Side-chain swaps in a minibinder for a SlyX family protein

The target is a SlyX family protein from Gilvimarinus.

Target sequence: MSQDPIVAGAGSQPEVSQDELIELQSRLSFQEDTINELSNIVARQDRQLQALTKQLSSLARKFDEATFDRDQGGSTADERPPHY

Starting binder sequence: SAAVAALKANIDEILAIAEHPYFAKAAQKLLERLRENVRQPNAVRKAQLRLRMLSPEGRKEAKKELKEHIKEEKEEEKLLEKAFKRLKEIMAR

Predicted starting complex, target first:
């Protein structure tokens, strides 16, 4: 008895039902929405980083200017003391 | 590329802040954040391109764009690696 020619497994390929296709489509749409939301968050974080970098650069320059002025004896070349 | 040039400019600005000893720790935190701000959009873009490849329409173009994006990402990672090495040198002084 040669049971192998029956190939009973040949017709048992997995099939995707219409309900399974709808669920996969919904999950894909949700992933697309999530990816778009993450893109917006990342853009916002980039703007915040740029602003902080500019503020720190400005502060560092003001620190240099203050220490330079003190090292020069605190007087200005125009001899106008704006703040006693 | 424009993205690579912008990253290089951002790195240079942060490293200049790091030359001030009182701001070196803040510069380190900025550089760590910059690295995340490079990696997160790159991951998002790759996911977007892979979703486009699911459709036969535009698959060939999306595959080409993905290849070009990965090449750009490698350039950005090299810049970041050099930036952190330079930061360590500055802070070790």
């Amino acid at each position: 008895m040669s049971q192998d020619p029956i190939v009973a497994g040949a017709g048992s390929q997995p099939e995707v039902s219409q309900d399974e296709l709808i669920e996969l489509q919904s999950r894909l749409s949700f992933q697309e929405d999530t990816i778009n939301e993450l893109s917006n968050i990342v853009a916002r974080q980039d703007r915040q980083l740029q602003a902080l970098t500019k503020q720190l650069s400005s502060l560092a320059r003001k620190f240099d200017e203050a220490t330079f002025d003190r090292d020069q004896g605190g007087s200005t070349a125009d001899e106008r003391p704006p703040h006693y | 590329s424009a993205a690579v040039a912008a990253l290089k400019a951002n790195i240079d600005e942060i490293l200049a802040i790091a030359e001030h000893p009182y701001f070196a720790k803040a510069a380190q935190k900025l550089l760590e954040r910059l690295r995340e701000n490079v990696r997160q959009p790159n991951a998002v873009r790759k996911a977007q391109l892979r979703l486009r490849m699911l459709s036969p329409e535009g698959r060939k173009e999306a595959k080409k764009e993905l290849k070009e994006h990965i090449k750009e990402e490698k350039e950005e990672e090299k810049l970041l690696e050099k930036a952190f090495k330079r930061l360590k040198e500055i802070m070790a002084r």

All structures and binding outcomes here are computer predictions, not measurements.

1. Problem: The binder's Asn10, Val38 and Pro56 make no lasting target contact. Would leucine in place of Asn10, isoleucine in place of Val38 and glycine in place of Pro56 likely compromise its hold? Solution: Yes, severely, by prediction, so the starting design remains the parent sequence on which variants are built. No reliable complex emerges, and contacts cannot explain why.

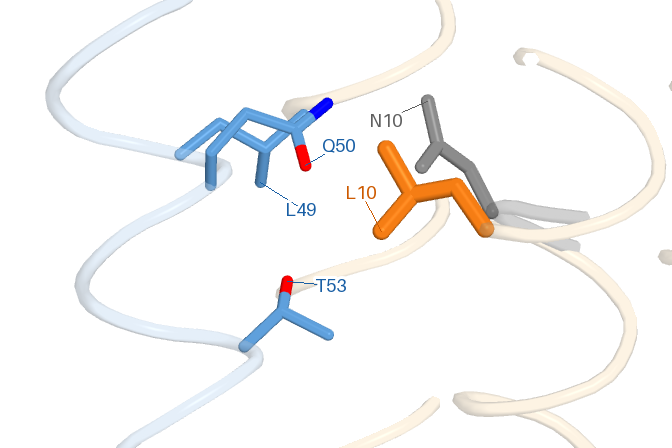
Leucine in place of Asn10 near target Leu49, Gln50 and Thr53, with the old side chain gray, the new one orange and target residues blue. In every panel, a dashed line is a polar contact in that particular model; the text goes by what most predictions agree on, which may be fewer bonds.

2. Problem: Binder His20 touches target Ala60 and hydrogen-bonds to Asp64, Leu51 rests on target Glu32 and Ile35, and Leu54 grazes target Leu28. Could you tell me whether methionine in place of His20, lysine in place of Leu51 and isoleucine in place of Leu54 improve affinity? Solution: No, predicted affinity drops sharply. The placement is uncertain, but methionine cannot replicate histidine's hydrogen bond, which may contribute.

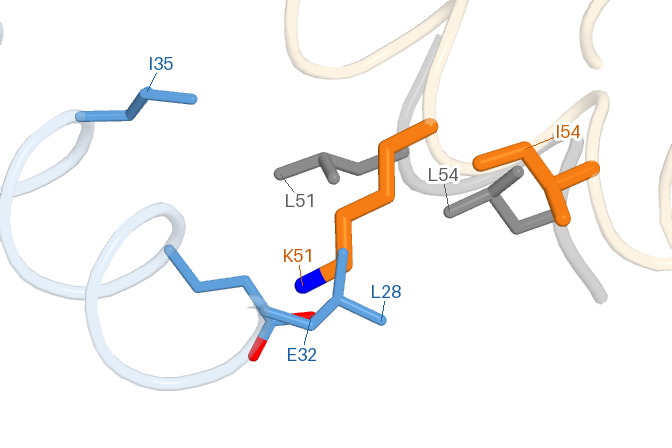
Lysine in place of Leu51 and isoleucine in place of Leu54, near target Leu28, Glu32 and Ile35.

3. Problem: Binder Glu13 engages target Thr53, Lys54 (a salt bridge) and Ser57 (a hydrogen bond). Binder Ala26 brushes target Leu56, and Pro41 meets target Val42. Good or bad for binding: aspartate in place of both Glu13 and Ala26, with leucine in place of Pro41? Solution: Neither, as modelled, and the parent sequence stays. The shorter Asp13 loses both polar links, while Asp26 settles against target Leu56 and Leu41 also reaches target Asp46. Gains and losses may cancel.

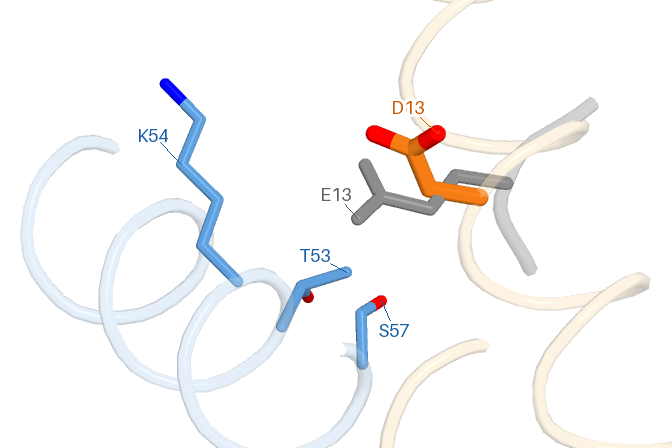
Aspartate in place of Glu13, near target Thr53, Lys54 and Ser57.

4. Problem: In the binder's second helix, Leu34 contacts target Leu49, and Val44 contacts target Leu38 and Ser39. With aspartate in place of Glu13, phenylalanine in place of Leu34 and tyrosine in place of Val44, is the variant stronger or weaker? Solution: Neither; it is predicted to bind equivalently and is set aside. Phe34 adds target Gln50 and Tyr44 adds target Ile35, perhaps offsetting the salt bridge that Asp13 again misses.

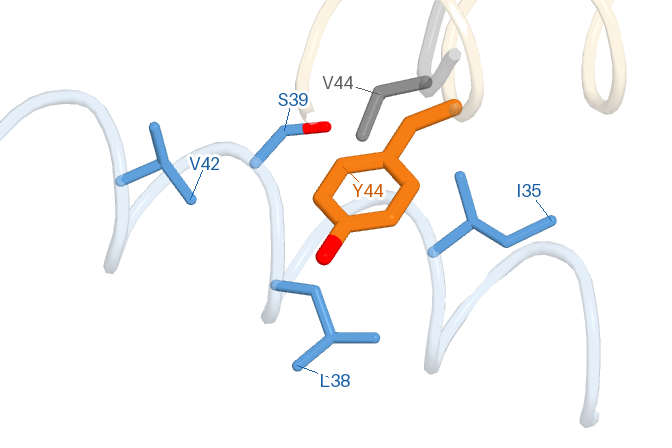
Tyrosine in place of Val44, near target Ile35, Leu38, Ser39 and Val42.

5. Problem: Binder Leu30 lies against target Leu49 and Leu56. Would arginine in place of Glu13, isoleucine in place of Leu30 and glycine in place of Leu51 likely compromise the hold? Solution: Yes, a large loss is predicted, with no dependable arrangement. Arginine could repel target Lys54, and glycine both removes a packing side chain and tends to loosen helices.

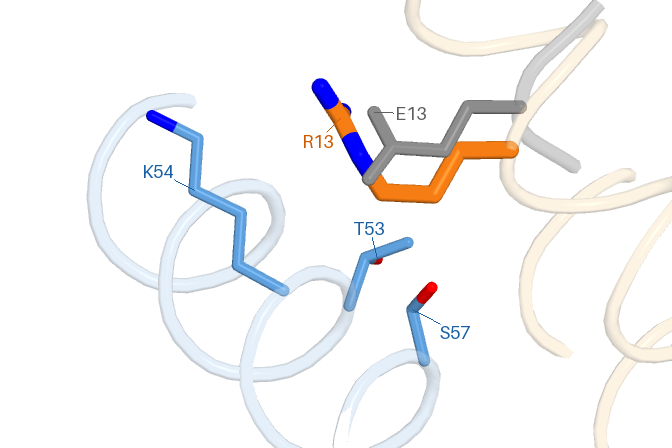
Arginine in place of Glu13, near target Thr53, Lys54 and Ser57.

6. Problem: Ile17, in the binder's first helix, covers target Leu56 and Ser57. Please tell me whether threonine in place of Ile17, tryptophan in place of Leu30 and glutamine in place of Leu54 improve affinity. Solution: No, computed affinity falls steeply, and the complex is unresolved. Threonine and glutamine give up hydrophobic surface, while tryptophan may fit poorly where leucine sat.

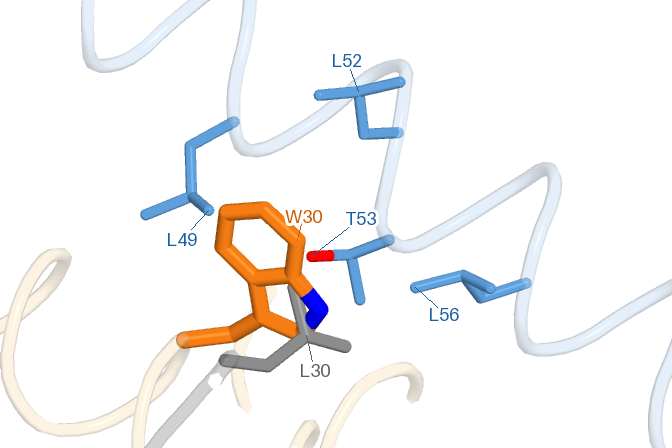
Tryptophan in place of Leu30, near target Leu49, Leu52, Thr53 and Leu56.

7. Problem: Binder Asn37 hydrogen-bonds to the backbone of target Gln45 and touches Leu49, while binder Ala47 faces target Ile35. Good or bad: isoleucine in place of both Leu30 and Ala47, with threonine in place of Asn37? Solution: Very bad, by prediction, with no trustworthy docking. All the newcomers branch next to the backbone, which may strain this helix.

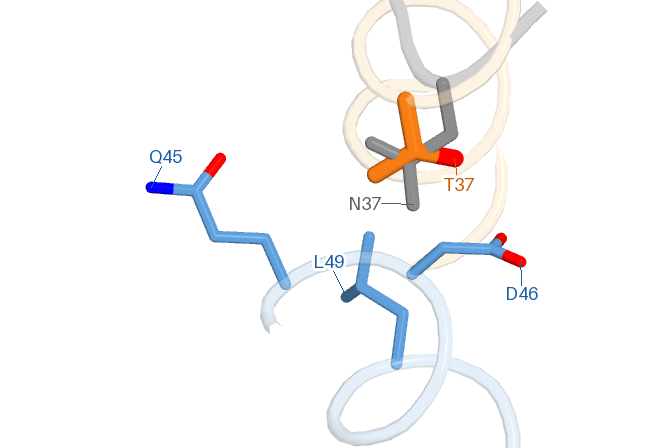
Threonine in place of Asn37, near target Gln45, Asp46 and Leu49.

8. Problem: Phe23, in a binder loop, nestles against target Leu59, Ala60 and Phe63, and binder Gln40 skims target Val42 and Gln45. Do tyrosine in place of Phe23, threonine in place of Asn37 and glutamate in place of Gln40 make a stronger binder or a weaker one? Solution: A much weaker one is predicted, its position unclear. Tyrosine's hydroxyl may suit that greasy patch poorly, though Thr37 is again a suspect.

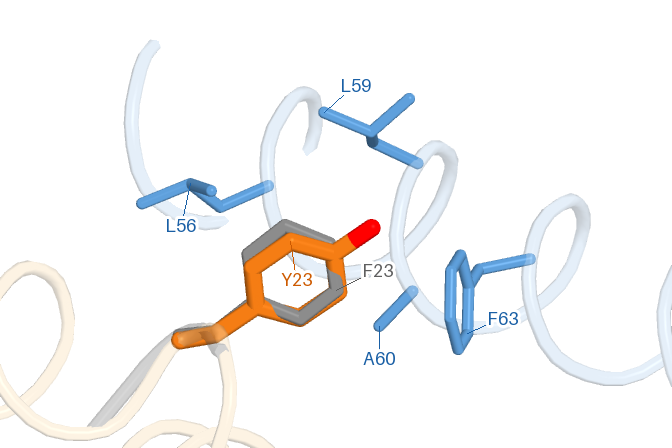
Tyrosine in place of Phe23, near target Leu56, Leu59, Ala60 and Phe63.

9. Problem: Binder Ile14 only grazes target Thr53. Would glycine in place of Asn10, aspartate in place of Glu13 and phenylalanine in place of Ile14 likely compromise the hold? Solution: Yes, greatly, in the model, which finds no convincing fit. Asp13 is tolerated in earlier variants, so suspicion leans toward a flexible glycine or a bulky ring in the first helix.

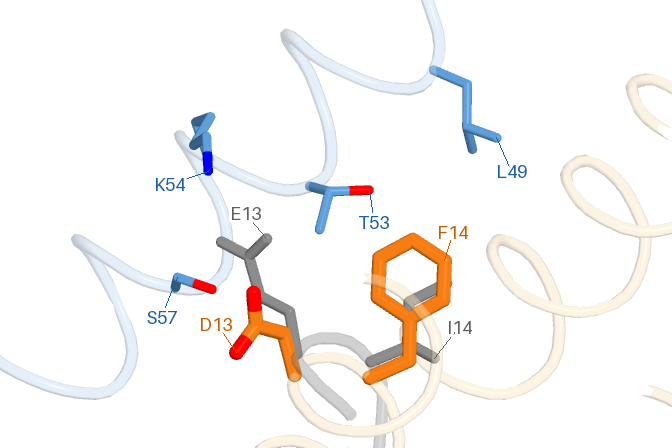
Aspartate in place of Glu13 and phenylalanine in place of Ile14, near target Leu49, Thr53, Lys54 and Ser57.

10. Problem: Binder His20, Gln40 and Leu51 meet the target around Asp64, Val42 and Ile35 respectively. I'd be obliged to learn whether arginine in place of His20, alanine in place of Gln40 and glutamine in place of Leu51 improve affinity. Solution: No, predicted affinity drops. Without a reliable structure, contacts cannot identify the cause.

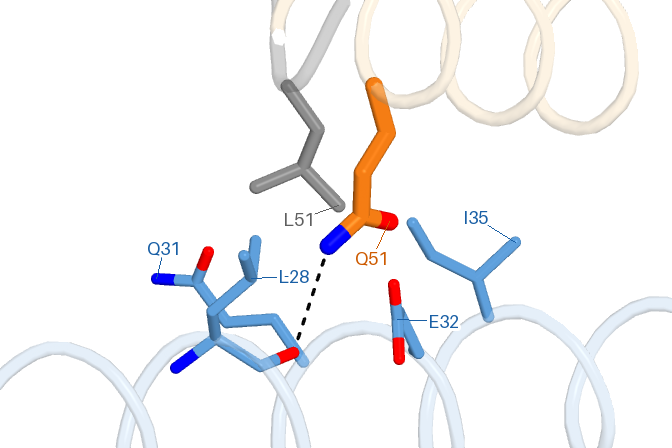
Glutamine in place of Leu51, near target Leu28, Gln31, Glu32 and Ile35.

11. Problem: Binder Glu13 pairs with target Lys54, while Leu30 and Val44 supply nonpolar packing. Good or bad: isoleucine in place of Glu13, with phenylalanine in place of both Leu30 and Val44? Solution: Bad, by a wide computed margin, and no firm placement appears. Position 44 has already accepted a ring, so the lost charge or the altered shape at 30 seems likelier to matter.

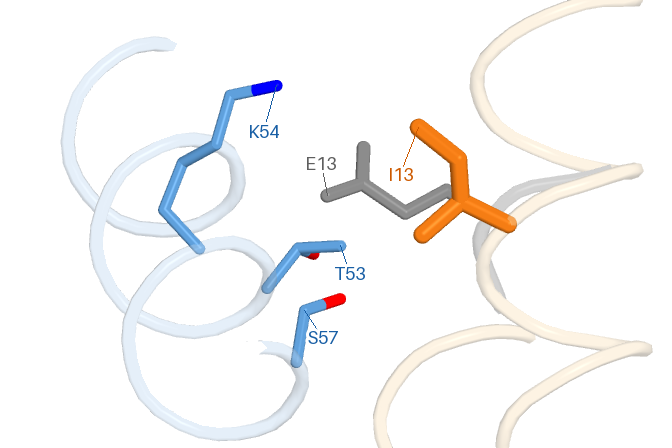
Isoleucine in place of Glu13, near target Thr53, Lys54 and Ser57.

12. Problem: Binder Asn10 and Lys63 lack steady target partners, and His20 bonds to target Asp64. Is the variant with arginine in place of both Asn10 and His20, and glutamate in place of Lys63, stronger or weaker? Solution: Stronger, by prediction, and it becomes the parent sequence. Arg10 forms a salt bridge with target Asp46 and leans on Gln50. Arg20 bridges to target Asp64 and keeps Ala60, while Glu63 stays off the interface. Long, positive side chains plausibly suit these acids, but no swap is isolated, and Arg20 also appears in variant 10.

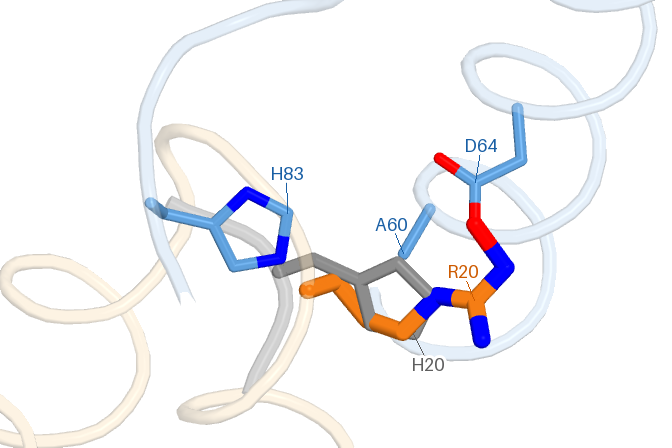
Arginine in place of His20, near target Ala60, Asp64 and His83.

13. Problem: Binder Pro41 touches target Val42, whereas Ala6 and Lys71 have no regular contact. Would serine in place of Ala6, arginine in place of Pro41 and glutamate in place of Lys71 likely compromise the hold? Solution: Yes, the predicted hold weakens drastically. The binding geometry is uncertain, leaving contacts no way to explain it.

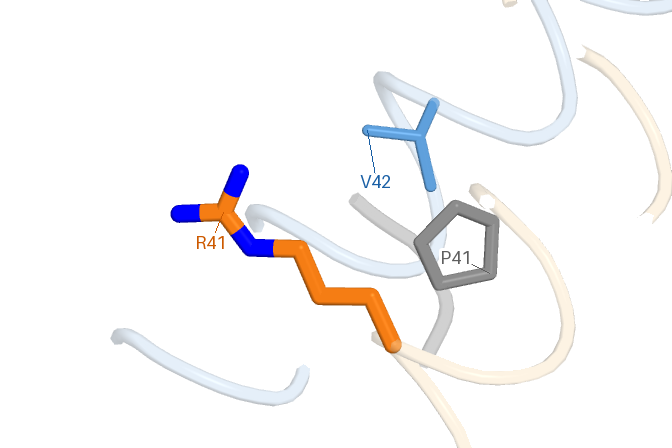
Arginine in place of Pro41, overlaid on the parent sequence's pose beside target Val42.

14. Problem: His69, like Lys71, sits in the binder's third helix without a steady target partner. Could you say whether arginine in place of Pro41, with glutamate in place of both His69 and Lys71, improves affinity? Solution: Yes, predicted affinity rises greatly, making this the parent sequence. Arg41 merely brushes target Val42, neither glutamate engages the target, and binder Asn37 moves its hydrogen bond from target Asp46 to the Val42 backbone. These contacts hardly explain the gain. Variant 13 differs only at positions 6 and 69, so Glu69 may help, Ser6 may harm, or both.

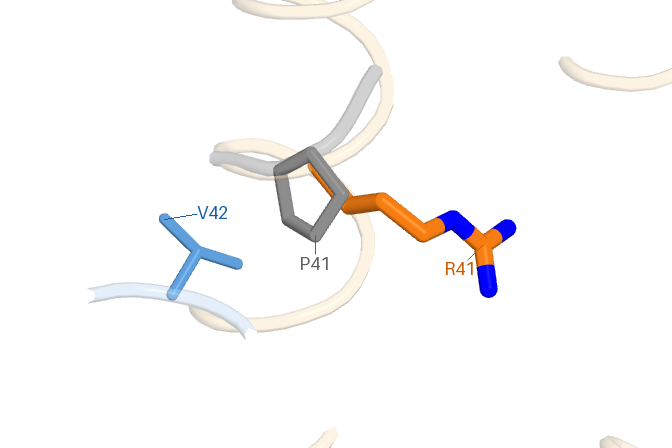
Arginine in place of Pro41, beside target Val42.

15. Problem: Binder Arg41 skims target Val42, Leu51 covers target Glu32 and Ile35, and Leu54 now rests on target Leu28. Good or bad: leucine in place of Arg41, tyrosine in place of Leu51 and histidine in place of Leu54? Solution: Bad, as modelled. Leu41 packs against target Val42, but Tyr51 trades target Ile35 for Leu28, His54 disengages, and binder Asn37 loses its backbone bond. Poorer hydrophobic packing at this end may be responsible.

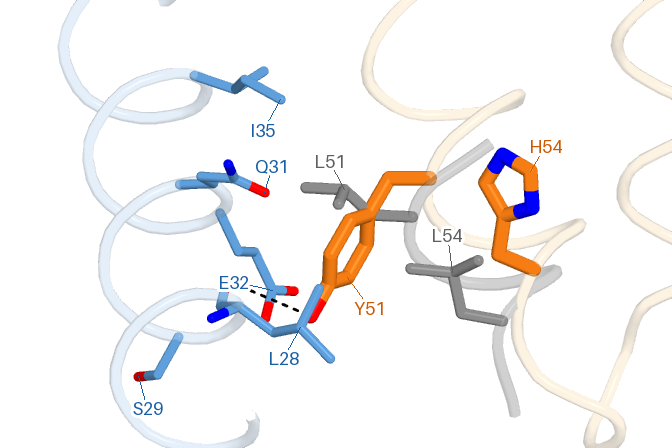
Tyrosine in place of Leu51 and histidine in place of Leu54, near target Leu28, Glu32 and Ile35.

16. Problem: Binder Arg10 and Glu13 bridge to target Asp46 and Lys54, while Ala27 has no stable contact. Do alanine in place of Arg10, asparagine in place of Glu13 and serine in place of Ala27 give a stronger binder or a weaker one? Solution: A far weaker one, by prediction. The binder shifts, Ala10 and Ser27 have no partners, and Asn13 scarcely reaches target Thr53. Losing both salt bridges probably unmoors the first helix.

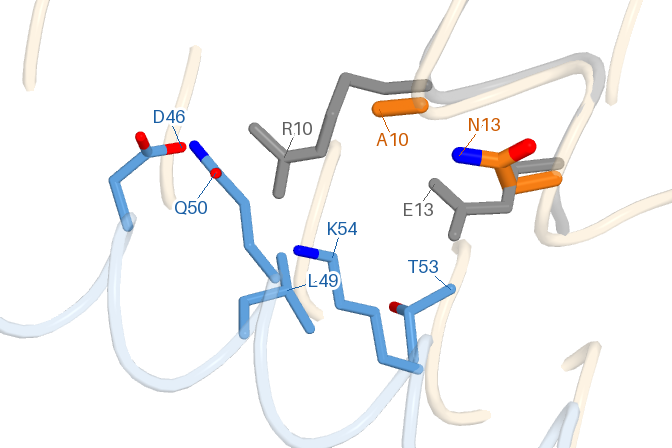
Alanine in place of Arg10 and asparagine in place of Glu13, near target Asp46, Gln50, Thr53 and Lys54.

17. Problem: Binder Pro21 and Arg41 lightly touch target Asp64 and Val42 respectively, and Leu51 sits on target Glu32 and Ile35. Would alanine in place of Pro21, glycine in place of Arg41 and glutamine in place of Leu51 likely compromise the hold? Solution: Unlikely; the predicted hold is about the same, and the parent sequence stays. Each newcomer keeps its predecessor's contacts. Arginine seems dispensable at 41, and glutamine appears long enough to pack as leucine does.

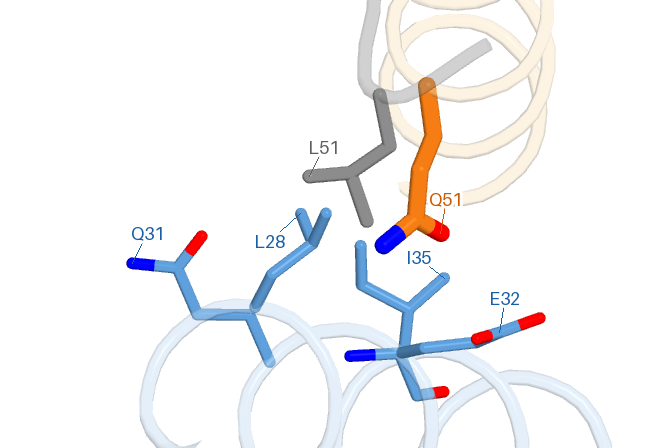
Glutamine in place of Leu51, near target Leu28, Gln31, Glu32 and Ile35.

18. Problem: Binder Glu13 holds target Thr53 and Lys54, Phe23 spans target Leu56, Leu59, Ala60 and Phe63, and Leu30 meets target Thr53 and Leu56. Please tell me whether tyrosine in place of Glu13, with methionine in place of both Phe23 and Leu30, improves affinity. Solution: No, computed affinity plunges, with no credible complex. The salt bridge is forfeited, and flexible methionines may fill the hydrophobic patch less well.

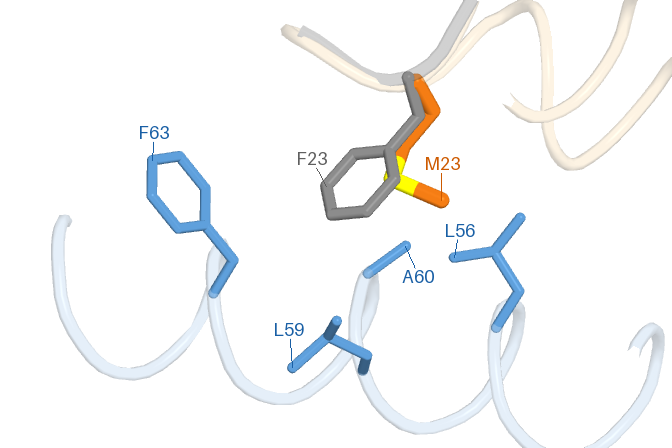
Methionine in place of Phe23, near target Leu56, Leu59, Ala60 and Phe63.

The best design is variant 14, predicted to bind far better than the start through a confidently modelled interface. It carries Arg10, Arg20 and Glu63 from variant 12, plus Arg41, Glu69 and Glu71.

Final binder sequence: SAAVAALKARIDEILAIAERPYFAKAAQKLLERLRENVRQRNAVRKAQLRLRMLSPEGRKEAEKELKEEIEEEKEEEKLLEKAFKRLKEIMAR

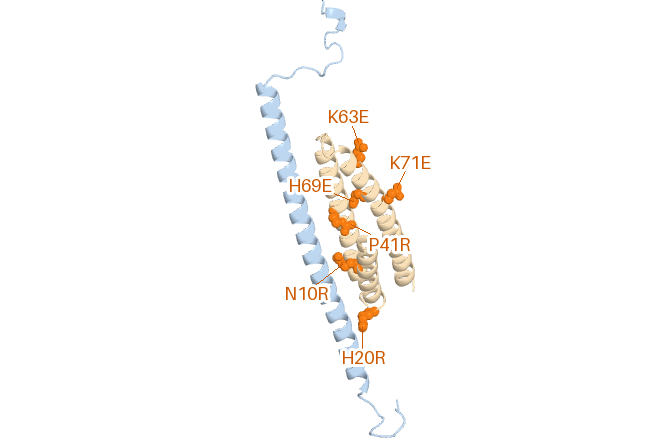
The whole final complex, with the target pale blue, the binder pale orange and side chains that differ from the start as orange spheres.

The predictions favor a binder that lays hydrophobic side chains along the target's helical surface. Binder Ile17, Tyr22, Phe23 and Leu30 cover the stretch around target Leu56 to Phe63, Arg33 and Leu34 meet target Leu49, and Val44, Ala47, Leu51 and Leu54 continue toward target Ile35 and Leu28. Complementary charges accompany this packing: binder Arg10 with target Asp46, Glu13 with target Lys54, and Arg20 with target Asp64. Binder Asn37 and Gln48 add hydrogen bonds to the target's Val42 backbone and Asn36.

There appears to be latitude for rings at binder positions 34 and 44, glutamine at 51 and several residues at 41. The predictions disfavor removing the acid at 13, replacing Phe23, Leu30, Asn37 or Leu54, and losing the first helix's salt bridges together. Every such variant contains other swaps, so these cautions remain inferences.